The target was a Tox-REase-5 domain-containing protein from Sphingobacteriaceae, possibly represented by just one domain, and the binder was a nanobody (VHH). All structures and binding outcomes described here came from computation, not experiment.

Target sequence: MKFNGINNGTLLEAKSSYDNFVNKNGEFQDWFIGKDPLVDQARRQLEAANGSVIEWNFSSQKSLNATKTLFEQNNIRSILLKYTPIN

Starting nanobody, numbered sequentially rather than by an antibody scheme: EVQLQASGGGLVQAGGSLRLSCAASRSISSLIDFGWYRQAPGKQRELVASISSSGKTQYPDSVKGRFAISRDNAENTVYLQMNSLKPEDTAVYYCNTFDRDIRNFWGQGTQVTVSS

The two are predicted to dock like this:
């Protein structure tokens, strides 16, 4: 996975909306197969960043919150999750 | 940049069958999975069937044993065979896929209406 951009040393990743895969408790559905690929992507980015800060940008708070929970469950603590509404 | 075209919907009597098709604009061997989802008015979109690149399938209990997803890499198409249809299967059906960068792409919906 390549990064979508760089801002002052921070590696930027823009994520698509995953809202259709989020349950009413704000977590990804058990059947959502994108969970493992998202975690794998995050781990590969952390290895490639070589200490640079990584920021994932979401246009949806629902998708951000579900991703935050997924990352917490998988011990991913070094990626900034930012809500960035689309213009 | 994957475009998906879903087709095959229509009106069918309860107990009948339909086959939905989802044609992809490029080789489906480069995609990590396909899924069929449905949305009835006022309800959240829900999984109906998914198939991984290795051919593993997943179904919710509500359709298990009645629906079958398959893929044809040579035709760049994914199918949903729907048997023993019930009125509660009435919905707009959407196909969705992910590329290797975990970007997801939705097809336009196809209406399935099951009359009693």
């Amino acid at each position: 996975m390549k990064f979508n951009g760089i801002n002052n040393g921070t590696l930027l990743e823009a994520k698509s909306s995953y809202d259709n895969f989020v349950n009413k408790n704000g977590e990804f559905q058990d059947w959502f197969i994108g969970k493992d690929p998202l975690v794998d992507q995050a781990r590969r980015q952390l290895e490639a960043a070589n200490g640079s800060v990584i920021e994932w940008n979401f246009s949806s708070q629902k998708s951000l919150n579900a991703t935050k929970t997924l990352f917490e469950q998988n011990n991913i603590r070094s990626i900034l999750l930012k809500y960035t509404p689309i213009n | 940049e994957v475009q998906l075209q879903a087709s095959g919907g229509g009106l069918v009597q309860a107990g009948g069958s339909l086959r939905l098709s989802c044609a992809a604009s490029r080789s489906i061997s480069s995609l990590i999975d396909f899924g069929w989802y449905r949305q009835a008015p006022g309800k959240q979109r829900e999984l109906v069937a998914s198939i991984s690149s290795s051919g593993k399938t997943q179904y919710p209990d509500s359709v298990k044993g009645r629906f079958a997803i398959s893929r044809d890499n040579a035709e760049n198409t994914v199918y949903l065979q729907m048997n023993s249809l019930k009125p509660e299967d009435t919905a707009v059906y959407y196909c969705n896929t992910f590329d290797r960068d975990i970007r997801n792409f939705w097809g336009q919906g196809t209406q399935v209406t099951v009359s009693s």

The site on the target comprised strand residue Lys15; loop residues Ser16, Ser17, Tyr18, Asn20, Phe21, Trp31, Phe32 and Ile33; and helical Gly34, Pro37, Leu38 and Gln41. The nanobody met it with all three CDRs and part of its framework. Each variant was built on and compared with the baseline, the best design up to that point.

D33Y, in CDR1, left computed binding about the same. Aspartate and tyrosine both lay against target Ile33, so the ring found no new partner. The change was not kept.

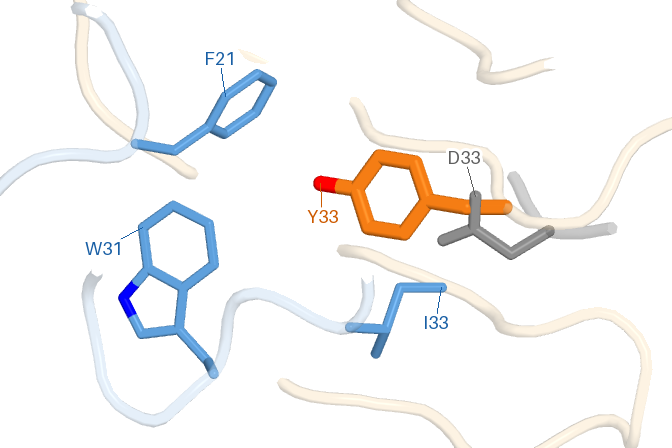
D33Y near target Phe21, Trp31 and Ile33, with the old side chain gray, the new one orange and target residues blue. Each close-up shows one of several predicted models, with close polar atoms joined by dashes; a bond that most other predictions lack is treated as absent in the text.

D33S with R103G, in CDR3, made predicted binding weaker. Binder Asp33 had rested on target Ile33, and Arg103 had grazed target Ser16. The variant could not be placed reliably, leaving its contacts unknown, and was dropped.

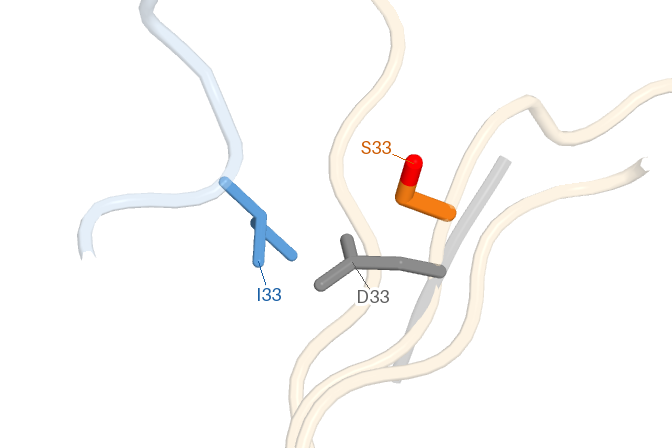
D33S beside target Ile33.

With D33S alone, computed binding went up. Serine only brushed target Ile33, but removing a charge beside that hydrophobic residue may have helped, though neutral tyrosine had brought no gain. Binder Arg103 gained hydrogen bonds to target Asn4 and the Ala14 backbone, while binder Gln58 stopped packing on target Trp31. This became the baseline and implicated R103G in the preceding loss, perhaps through added loop flexibility.

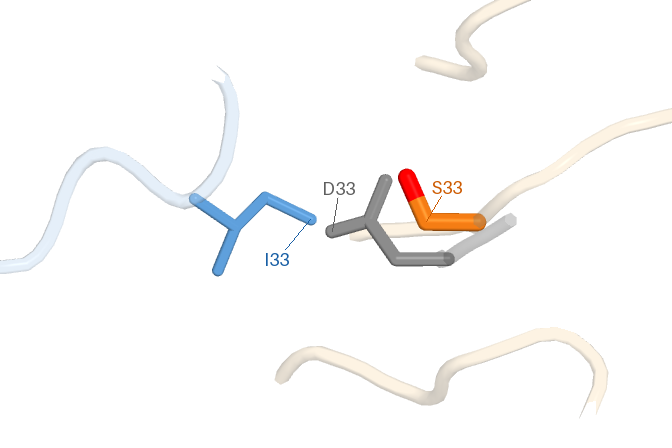
D33S with target Ile33.

Q58H, in CDR2, was expected to give a weaker binder. Histidine packed on target Trp31, which glutamine had only skimmed, and binder Ile102 gained contact with target Tyr18. However, binder Arg103 lost both new hydrogen bonds, and Asn104 lost its backbone bond to target Ser16. Those CDR3 losses may have outweighed the packing, and the baseline stood.

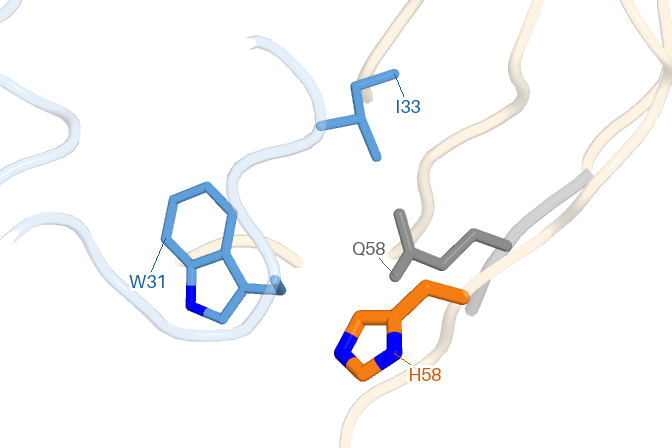
Q58H near target Trp31 and Ile33.

Predicted binding was stronger when Q58H was combined with F98L and N104V in CDR3. His58 again met target Trp31, and Leu98 kept phenylalanine's contacts with target Phe21 and Phe32. Val104 gave up asparagine's side-chain hydrogen bonds to target Ser16 and Ser17, but kept the backbone bond to Ser16 and packed on Ser16, Tyr18 and Phe21. A nonpolar group plausibly suited these aromatics, although no single change could be credited. Despite lost contacts from binder Tyr37, Arg45 and Arg103, all three changes were carried forward.

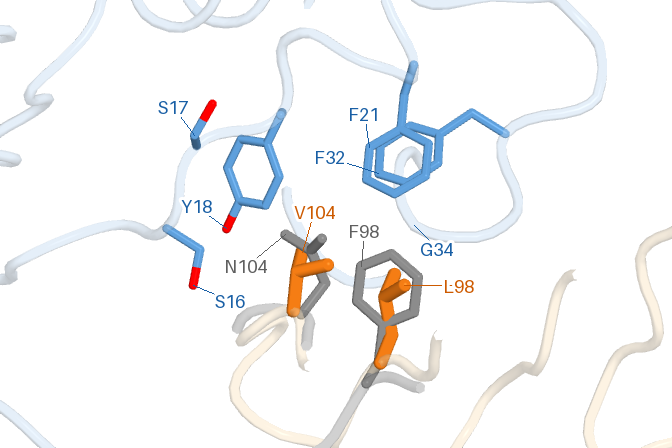
N104V and F98L among target Ser16, Ser17, Tyr18, Phe21, Phe32 and Gly34.

I102L, in CDR3, made little difference to computed binding. Leucine preserved the backbone hydrogen bond to target Tyr18 and the packing on Pro37 and Leu38, while trading side-chain contact with Tyr18 for Gln41. Binder Leu98 slipped off target Phe21. The baseline kept isoleucine.

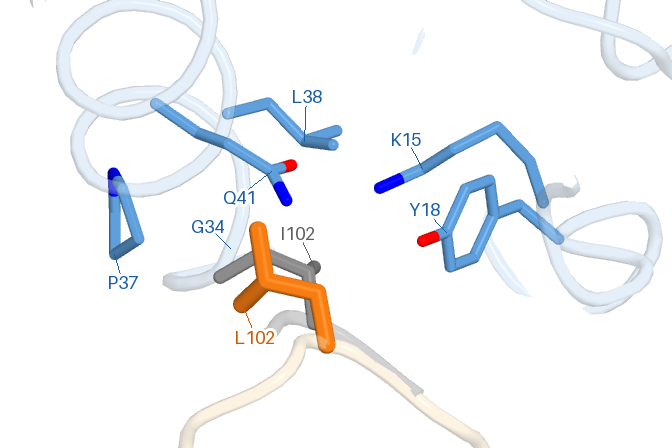
I102L among target Lys15, Tyr18, Gly34, Pro37, Leu38 and Gln41.

Predicted binding also held steady with I32L, in CDR1. Both isomers packed on target Pro37, and binder Leu98 again lost target Phe21. The change was set aside.

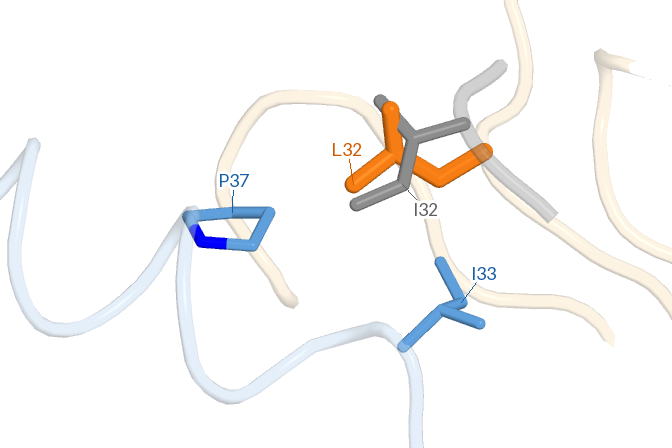
I32L near target Ile33 and Pro37.

S52M, in CDR2, sent computed binding down and was discarded. Methionine packed on target Ile33, which serine had scarcely reached, but binder Ile32 came away from target Pro37. The longer side chain may have shifted the neighboring CDR1.

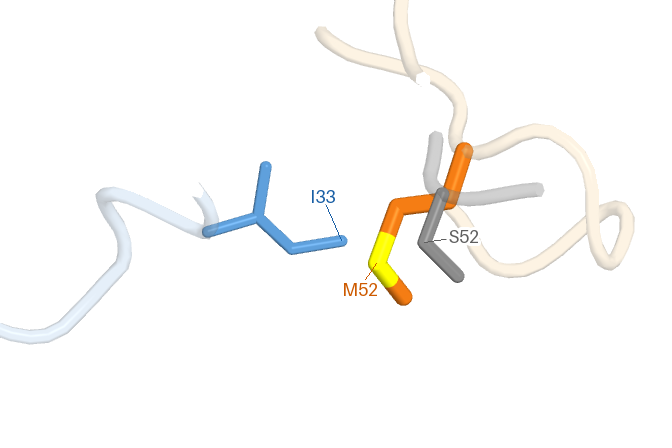
S52M beside target Ile33.

The CDR2 variant with I51M, S52Y and H58W was expected to be a weaker binder. Met51 lost isoleucine's faint contact with target Ile33, Tyr52 packed on that residue, and Trp58 replaced histidine against target Trp31. Bulk at position 52 was again a possible cause, but the changes could not be separated. None was kept.

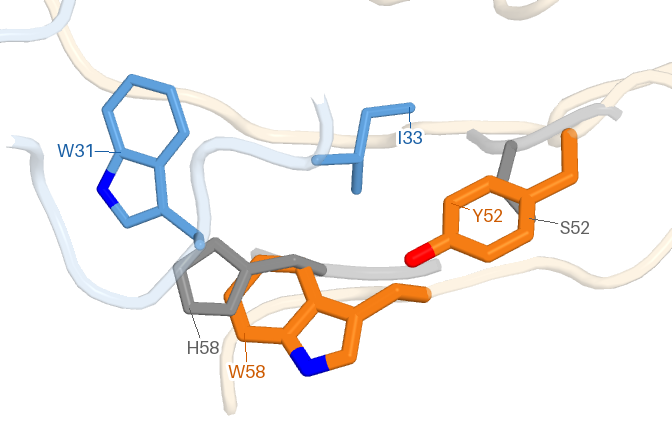
S52Y and H58W near target Trp31 and Ile33.

Together, I32L and I102L made predicted binding stronger. Leu32 left target Pro37 and only brushed target Ile33, while Leu102 held the Tyr18 backbone hydrogen bond and packed on target Pro37, Leu38 and Gln41. Binder Tyr37 gained target Asn20, and Leu98 lost target Phe21. The contacts did not explain why two individually neutral changes helped as a pair. Both entered the baseline.

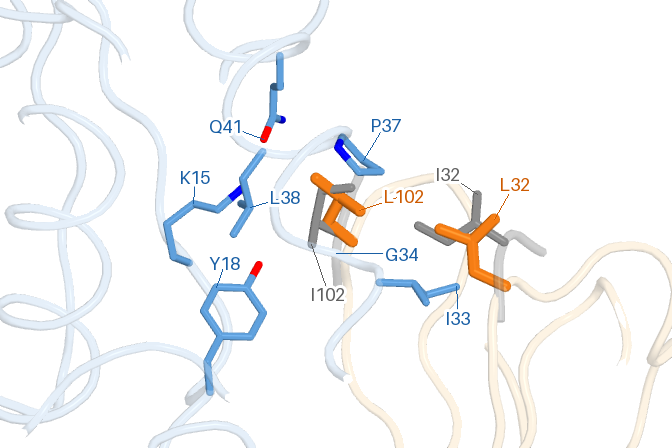
I102L and I32L with target Lys15, Tyr18, Ile33, Gly34, Pro37, Leu38 and Gln41.

R103A left computed binding essentially unchanged. Alanine grazed target Ser16 just as arginine had, suggesting that the long, charged side chain contributed little in this baseline. Arginine stayed.

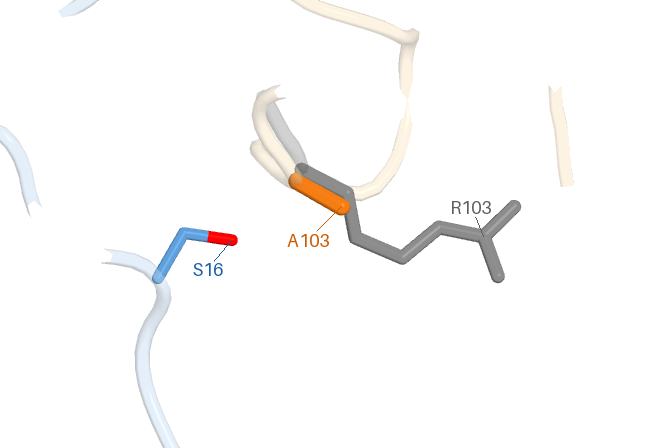
R103A beside target Ser16.

H58D with N96L, in CDR3, made predicted binding far weaker. Binder His58 had packed on target Trp31, and Asn96 had lightly touched target Phe21. A carboxylate would be a poor substitute for a ring against tryptophan, but with two changes and no dependable model of the complex, the cause remained uncertain. Both were dropped.

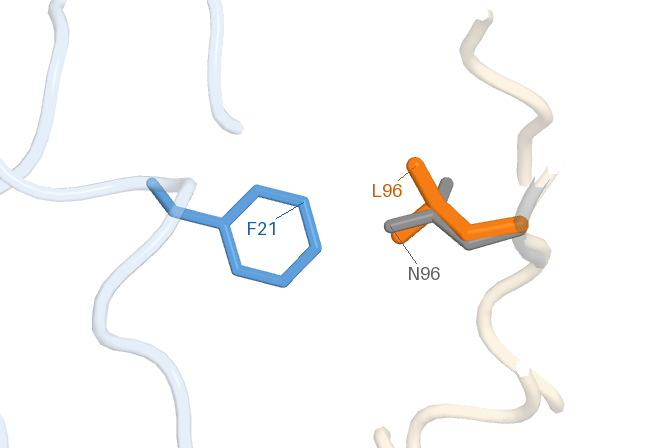
N96L near target Phe21, with the variant laid onto the earlier design's pose.

Computed binding went up with S33Q. Glutamine kept serine's packing on target Ile33 and added hydrogen bonds to the backbone of target Trp31 and Ile33. Its length and neutral amide apparently reached main-chain groups that aspartate, tyrosine and serine had not engaged. It joined the baseline.

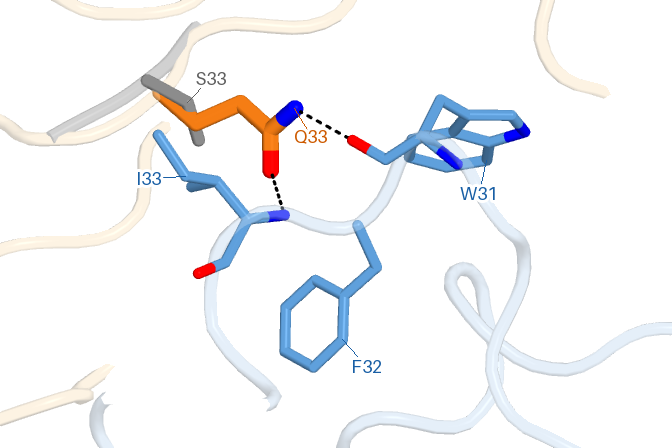
S33Q with target Trp31, Phe32 and Ile33.

The combination of S52Y, L98G and L102F was expected to be a much weaker binder. In the baseline, Ser52 had skimmed target Ile33, Leu98 had covered target Phe32, and Leu102 had engaged target Tyr18, Pro37 and Leu38. No trustworthy arrangement emerged for the variant, which was discarded. Glycine may have left a cavity, or either new ring may have crowded the interface.

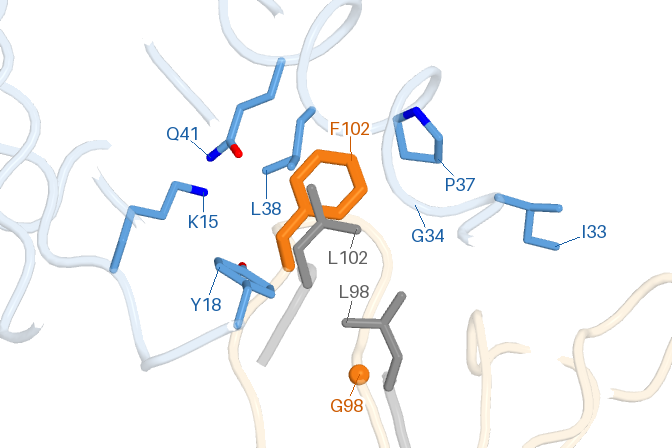
L102F and L98G with target Lys15, Tyr18, Ile33, Gly34, Pro37, Leu38 and Gln41.

With R103D, predicted binding stayed level. Aspartate hydrogen-bonded to target Ser16, where arginine had made only glancing contact, but the bond may merely have replaced one to water. The charge reversal was not adopted.

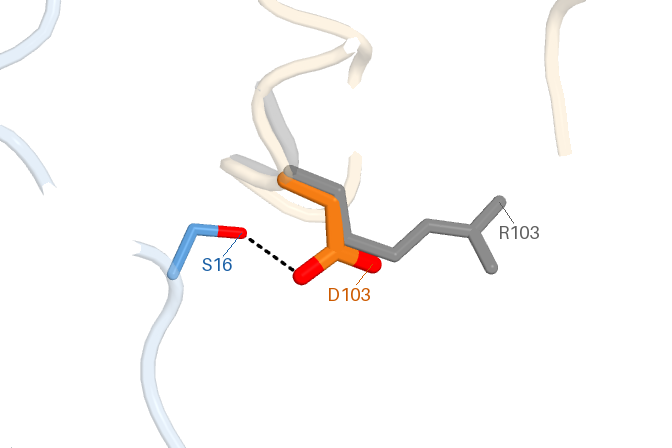
R103D beside target Ser16.

Computed binding went down sharply with L32V, Q33I and the CDR2 change S50Y. Val32, like leucine, only brushed target Ile33. The new isoleucine packed on target Phe32 and Ile33 but lost both of glutamine's hydrogen bonds. Tyr50 kept serine's packing on target Trp31 and bonded to its backbone, while contact with target Phe21 passed from binder Val104 to Leu98. Losing the amide was a plausible cause, though not an isolated one, and the baseline stood.

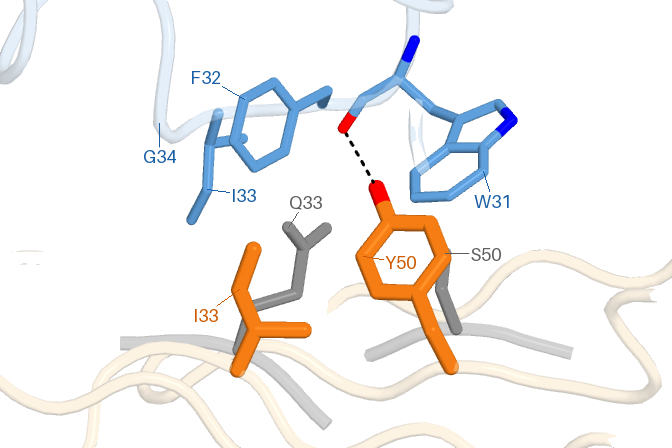
Q33I and S50Y near target Trp31, Phe32, Ile33 and Gly34.

The best design overall carried I32L, D33Q, Q58H, F98L, I102L and N104V. Its interface was modelled with confidence, and its predicted binding was far stronger than the starting nanobody's.

Final sequence: EVQLQASGGGLVQAGGSLRLSCAASRSISSLLQFGWYRQAPGKQRELVASISSSGKTHYPDSVKGRFAISRDNAENTVYLQMNSLKPEDTAVYYCNTLDRDLRVFWGQGTQVTVSS

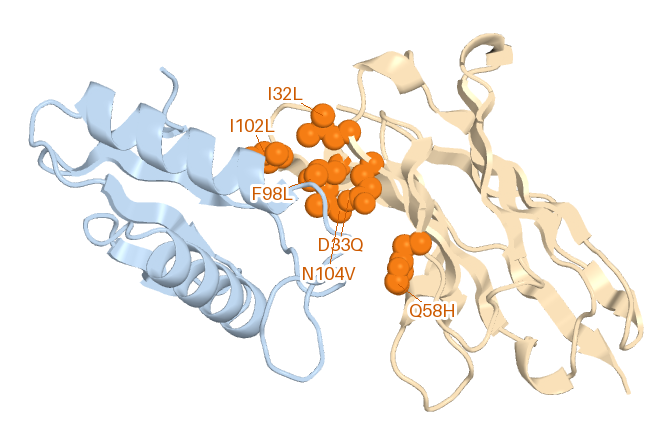
The whole final complex, with the target pale blue, the binder pale orange and side chains that differ from the start as orange spheres.

The predictions favored a binder that covered the target's hydrophobic residues while hydrogen-bonding to its loops. Glutamine suited binder position 33, where it reached the backbone of target Trp31 and Ile33. Binder Leu47, Ser50 and His58 packed around target Trp31, although histidine was favored only in combination, and framework Tyr37 and Trp106 met target Asn20. In CDR3, the preferred side chains were aliphatic and moderate in size: Leu98 on target Phe32, Leu102 on target Pro37 and Leu38 (paired with binder Leu32), and Val104 on target Ser16, Tyr18 and Phe21. The backbones of binder residues 102 and 104 bonded to target Tyr18 and Ser16, respectively.

Position 103 tolerated alanine or either charge. The predictions argued against bulk at 52 and, less certainly because they came with other changes, against glycine at 98 or 103, aspartate at 58, leucine at 96, phenylalanine at 102, tyrosine at 50 and isoleucine at 33.